# Antibody edits against a gamma-butyrobetaine hydroxylase-like domain

A helical tryptophan, together with two phenylalanines, gives this site an aromatic patch beside a strand rich in acidic residues. The target is a gamma-butyrobetaine hydroxylase-like N-terminal domain-containing protein from unclassified Bacteroidota, and the binder is an antibody Fv. All structures here are models, so every effect on binding is a prediction, not a measurement.

Target: MSISFEISEIDVDTASQTLSIVWNDGETSFFPFDGLRKVCPCVFCRGGHEYMGKKMDPAELAKPAQREWRIRSVKPMGNYAIQIVWNDGHDSGLYRFEALRQLWEEFKLLEKT

Starting antibody: VH: EVQLQQSGPELVQPGASVKISCKTSGYSVTWYFIHWVKQSHGKSLEWIGGIIIFNGYISYKQSFKDKATLTVDKSSSTAYMELNSLTSEDSAVYYCATNRHKYWGQGTLVTVSA VL: DILLTQSPAILSVSPGERVSFSCRASQSVGSFLHWFQQRINGSPRLLIEYASRLRSGIPSRFSGSGSGTDFTLTINSVESEDIADYYCQQTYGLTATFGSGTKLEIK

Antibody residues are marked VH or VL and numbered sequentially along each chain. Unmarked residues belong to the target. Each mutant is compared with the parent sequence, the best design so far.

## VL Arg53His

Q: What does VL Arg53His do in CDR-L2?

A: Predicted affinity is essentially unchanged, and the parent sequence stays. The arginine hydrogen-bonds to the backbone of Ser8, while histidine finds no lasting partner. That bond apparently contributes little.

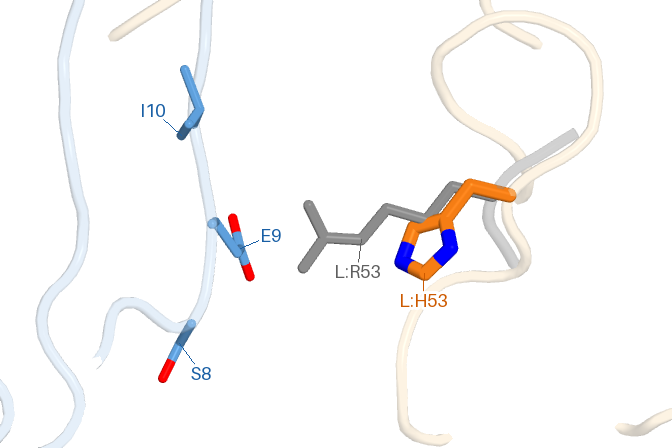
VL Arg53His near Ser8, Glu9 and Ile10, with the old side chain gray, the new one orange and target residues blue. Only one of the repeated predictions is pictured each time, with dashes for its possible hydrogen bonds; the description keeps to bonds found in a majority of the models.

## VL Tyr50Arg

Q: How does VL Tyr50Arg fare in CDR-L2?

A: Predicted affinity falls sharply, and the edit is dropped. The tyrosine rests against Asp11 and hydrogen-bonds to both that residue and the Val12 backbone. Arginine suits an aspartate in charge, but may not reproduce this geometry. The mutant cannot be placed reliably, so its contacts are unknown.

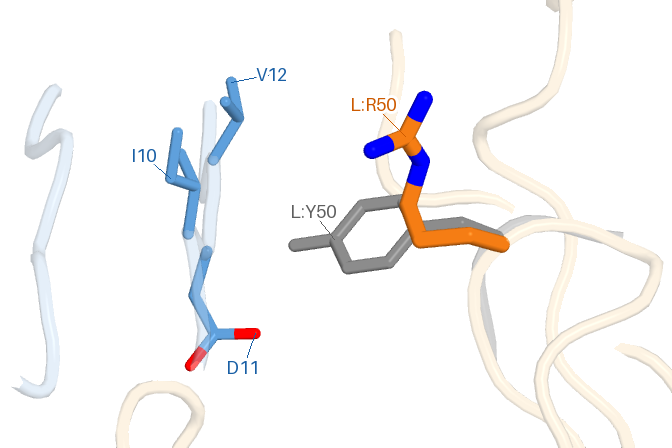
VL Tyr50Arg, overlaid on the parent pose, with Ile10, Asp11 and Val12.

## VH Arg100Asn

Q: What follows from VH Arg100Asn in CDR-H3?

A: Predicted affinity rises, and this mutant becomes the parent sequence. The arginine only grazes Asp11. Asparagine lies against Asp13 and hydrogen-bonds to it through its own backbone, while VL Arg53 gains a salt bridge with Asp11. A shorter side chain probably lets the loop settle closer to the acidic strand.

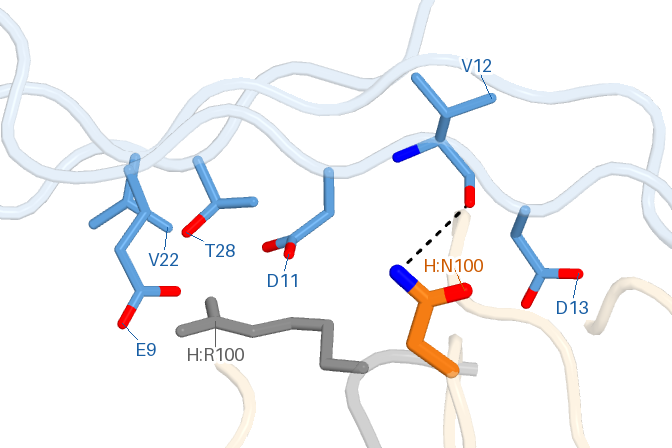
VH Arg100Asn with Glu9, Asp11, Val12 and Asp13.

## VH Tyr32Phe

Q: What is the effect of VH Tyr32Phe in CDR-H1?

A: Predicted affinity holds steady, so tyrosine stays. Either ring sits against Phe30, suggesting that the aromatic surface does the work and the hydroxyl is dispensable.

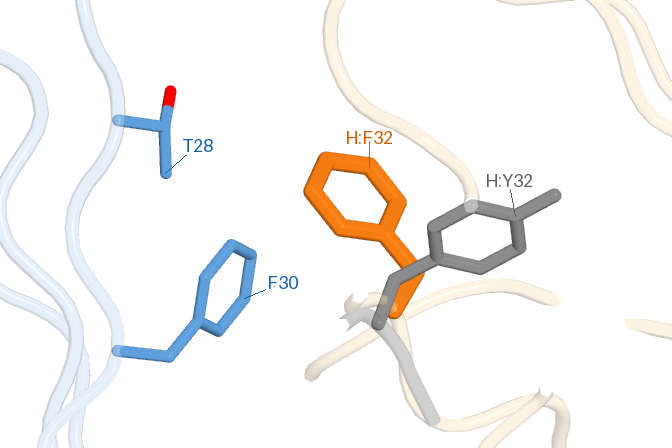
VH Tyr32Phe beside Thr28 and Phe30.

## VL Tyr50Lys

Q: How does VL Tyr50Lys compare with the parent sequence?

A: Predicted affinity decreases, and tyrosine is retained. Lysine trades the tyrosine's hydrogen bonds to Asp11 and the Val12 backbone for a salt bridge with Asp11 and a bond to the Ile10 backbone. VL Thr91 gains a bond between its backbone and that of Thr14.

However, VL Arg53 loses its salt bridge with Asp11, VH Asn100 its packing on Asp13, and VL Leu94 its contact with Glu68. Taken with the arginine mutant, this suggests that positive charge cannot replace a rigid ring with a well-placed hydroxyl.

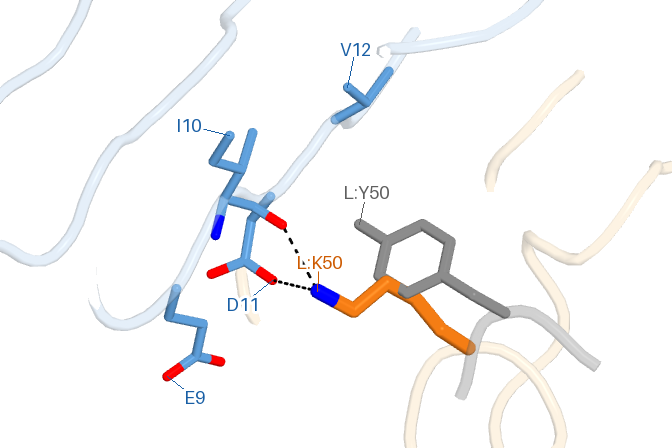
VL Tyr50Lys with Ile10, Asp11 and Val12.

## VL Thr91Tyr

Q: What happens with VL Thr91Tyr in CDR-L3?

A: Predicted affinity falls steeply, and the edit is discarded. The threonine's backbone hydrogen-bonds to Thr14, holding the loop close to the target. A large ring may not fit there, although no dependable pose emerges to confirm it.

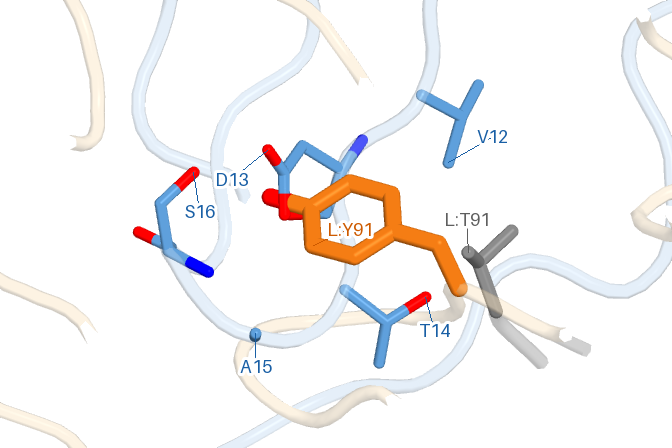
VL Thr91Tyr, overlaid on the parent pose, near Val12, Asp13, Thr14 and Ala15.

## VL Thr91His

Q: And VL Thr91His?

A: Predicted affinity again decreases greatly, so threonine stays. The pose is uncertain, leaving the fate of the bond to Thr14 unknown. Histidine is smaller than tyrosine but still larger than threonine, so crowding remains plausible.

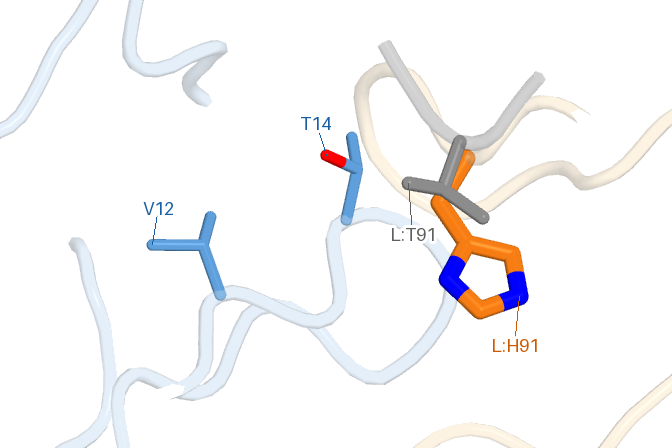
VL Thr91His, overlaid on the parent pose, with Val12 and Thr14.

## VL Tyr92Gly

Q: What does VL Tyr92Gly do in CDR-L3?

A: It brings a large fall in predicted affinity and is not kept. The tyrosine lies against Arg70 and Arg72, whose long, cationic side chains pair well with aromatic rings. Glycine removes that surface and may loosen the loop, though the mutant's placement is too uncertain to tell.

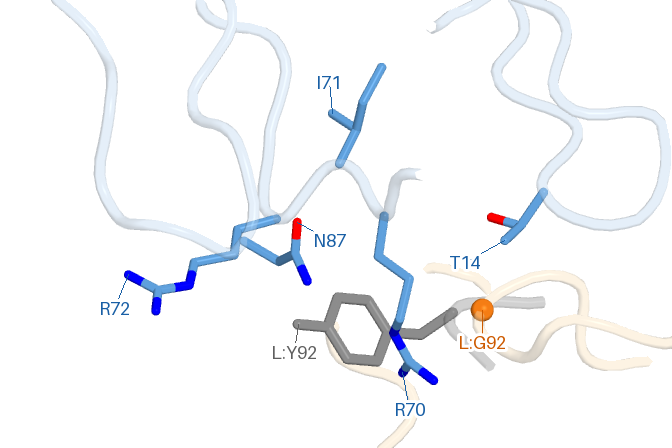
VL Tyr92Gly near Arg70, Ile71 and Arg72.

## VH Tyr57Phe

Q: How does VH Tyr57Phe play out in CDR-H2?

A: Predicted affinity barely moves, and the parent sequence stands. Tyrosine only brushes Ala15, Ser16, Gln17 and Glu68. Phenylalanine settles against Ser16 and Gln17, and VH Phe33 picks up Ala15. These added contacts bring no evident benefit.

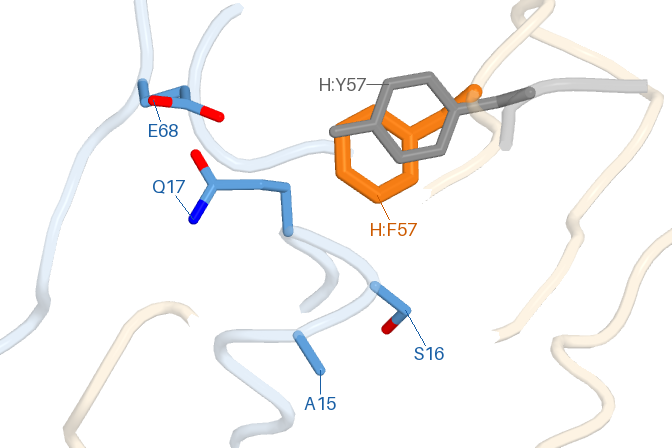
VH Tyr57Phe with Ala15, Ser16, Gln17 and Glu68.

## VL Thr91Leu

Q: What is the result of VL Thr91Leu?

A: Predicted affinity falls a long way, and threonine remains, with its backbone bond to Thr14. This mutant also lacks a trustworthy pose. Aromatic, polar and aliphatic replacements all fare badly, and all are larger than threonine. Limited room is a likely reason, though threonine's particular shape or hydroxyl could also matter.

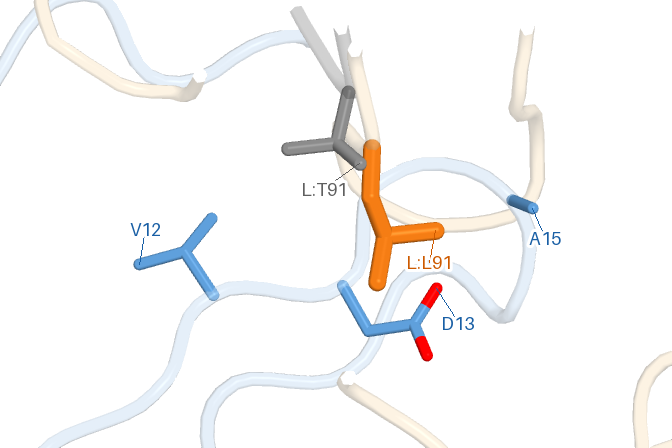
VL Thr91Leu, overlaid on the parent pose, near Val12, Asp13 and Ala15.

## VL Ala96Pro

Q: What comes of VL Ala96Pro in CDR-L3?

A: Predicted affinity increases, and proline joins VH Asn100 in the parent sequence. Alanine has no persistent target contact, whereas the proline ring meets Ala15, and VH Tyr57 now rests on Ser16. Proline probably supplies a snug nonpolar partner for the Ala15 methyl group and may also stiffen the loop.

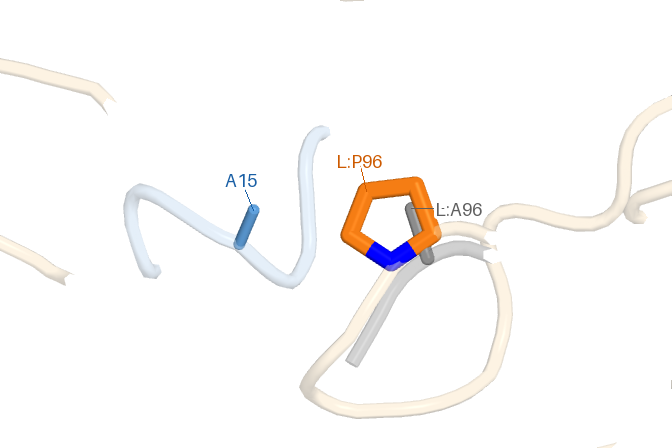
VL Ala96Pro beside Ala15.

## VH Trp31Tyr

Q: How does VH Trp31Tyr fare in CDR-H1?

A: There is no clear change in predicted affinity, so tryptophan stays. It spans Phe30, Trp104, Phe107 and Glu111, while the smaller tyrosine keeps only Phe30 and Trp104. Covering that aromatic pair seems sufficient.

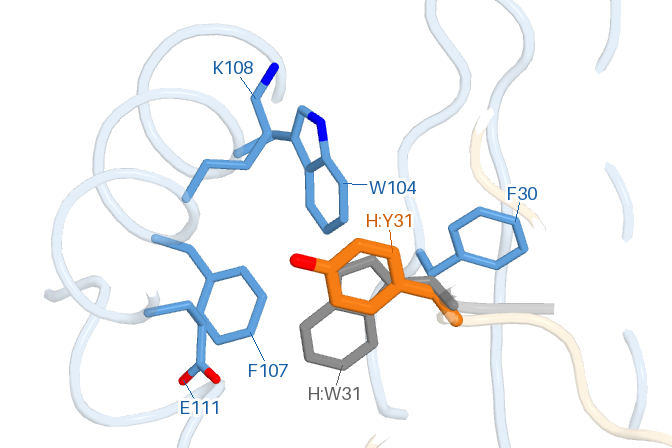
VH Trp31Tyr with Phe30, Trp104, Phe107 and Glu111.

## VL Leu94Arg

Q: What does VL Leu94Arg do in CDR-L3?

A: Predicted affinity falls, and leucine is retained. Both side chains lie against Glu68, and arginine adds a salt bridge, so the contacts alone do not explain the loss. The pairing may not repay the cost of stripping water from the charges and restraining a flexible side chain.

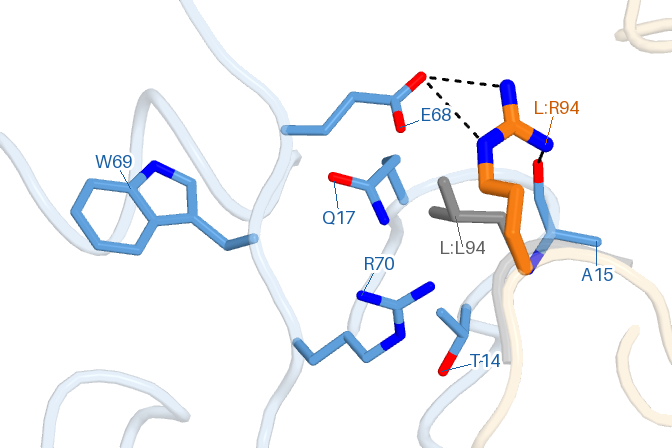
VL Leu94Arg near Glu68, Trp69 and Arg70.

## VL Tyr92Lys

Q: What follows from VL Tyr92Lys?

A: The mutant is set aside because predicted affinity decreases. Tyrosine rests on Arg70 and hydrogen-bonds to it, while lysine merely skims Thr14 and Arg70. Elsewhere, VH Tyr27 gains contact with Phe30 and VH Asn99 bonds to Ser16, but VH Tyr57 loses its packing on Ser16. As with glycine, the missing ring is the likely problem, and a positive charge is a poor match for nearby arginines.

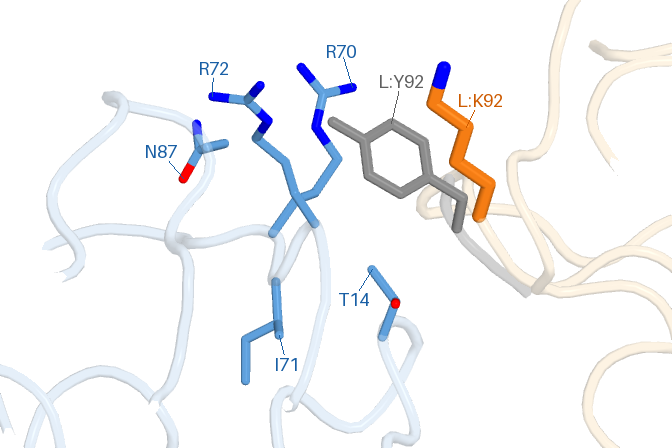
VL Tyr92Lys with Thr14, Arg70 and Arg72.

## VL Gly93Ala

Q: What is the effect of VL Gly93Ala in CDR-L3?

A: Predicted affinity stays about level, and glycine remains. Glycine lightly touches Thr14, and alanine adds only a glancing contact with Arg70. VH Phe54 slips off Glu111 without apparent cost. The methyl group seems to fit without finding much to grip.

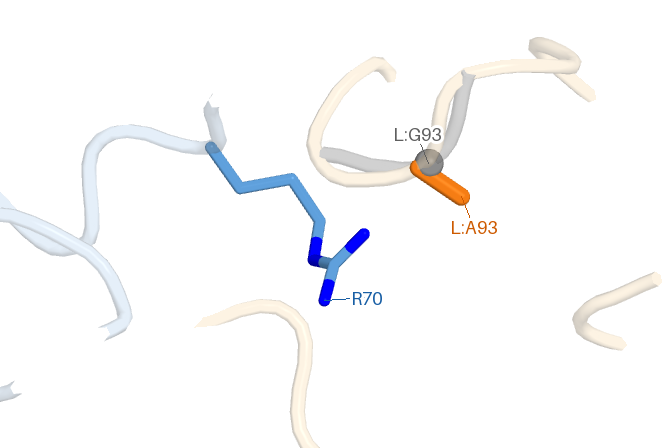
VL Gly93Ala beside Arg70.

## VH Ser28Arg

Q: What happens with VH Ser28Arg in CDR-H1?

A: Predicted affinity rises, and the edit is kept. Serine makes no steady contact, but arginine forms a salt bridge with Glu27 and lies against Thr28 and Phe30. VH Tyr27 also gains a hydrogen bond to Glu27. Charge pairing and new packing together appear to outweigh the nearby positive charge of Lys108 and the loss of VH Phe54's contact with Glu111.

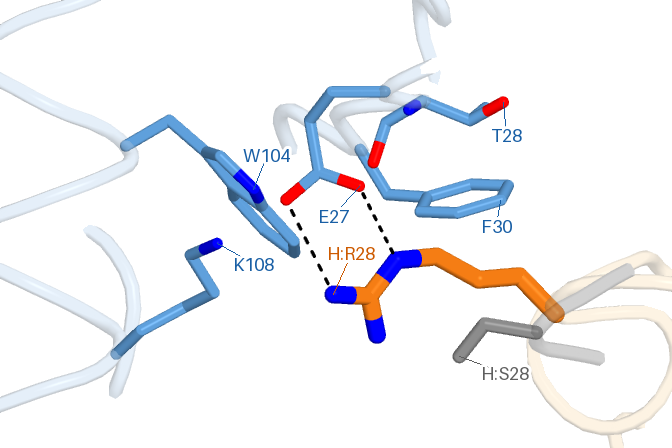
VH Ser28Arg with Glu27, Thr28, Phe30 and Lys108.

## The resulting design

The best design carries VH Ser28Arg, VH Arg100Asn and VL Ala96Pro. Its predicted affinity is far higher than that of the starting antibody, and its interface is modelled with confidence.

Final antibody: VH: EVQLQQSGPELVQPGASVKISCKTSGYRVTWYFIHWVKQSHGKSLEWIGGIIIFNGYISYKQSFKDKATLTVDKSSSTAYMELNSLTSEDSAVYYCATNNHKYWGQGTLVTVSA VL: DILLTQSPAILSVSPGERVSFSCRASQSVGSFLHWFQQRINGSPRLLIEYASRLRSGIPSRFSGSGSGTDFTLTINSVESEDIADYYCQQTYGLTPTFGSGTKLEIK

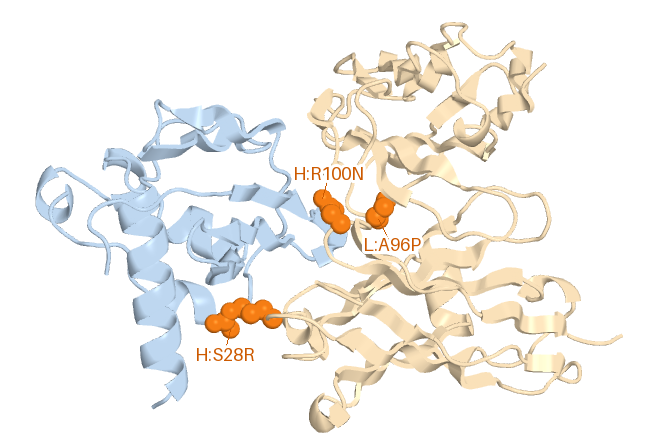
The whole final complex, with the target pale blue, the binder pale orange and side chains that differ from the start as orange spheres.

## What this target wants from a binder

Along the acidic strand, the predictions favor tyrosine at VL 50, bonding to Asp11 and the Val12 backbone, and a compact asparagine at VH 100 against Asp13. In the final model, VH His35 also bonds to Asp13, VH Lys102 pairs with Glu9 and Asp11, and VL Arg55 pairs with Glu9, though these positions are untested.

Around Thr14 and Ala15, they favor a close fit, with threonine at VL 91 and proline at VL 96. Beside it, they prefer tyrosine at VL 92 against Arg70 through Arg72, and leucine at VL 94 against Glu68.

At the patch around Phe30 and Trp104, aromatic rings at VH 31 and VH 32 serve, with some freedom in which ring is used. Arginine at VH 28 extends this contact to Glu27.

The predictions argue against enlarging VL 91, removing the ring from VL 50 or VL 92, and adding positive charge simply because an acidic residue is near. A new salt bridge pays off where it comes with fresh packing, but not where it replaces a side chain that already fits.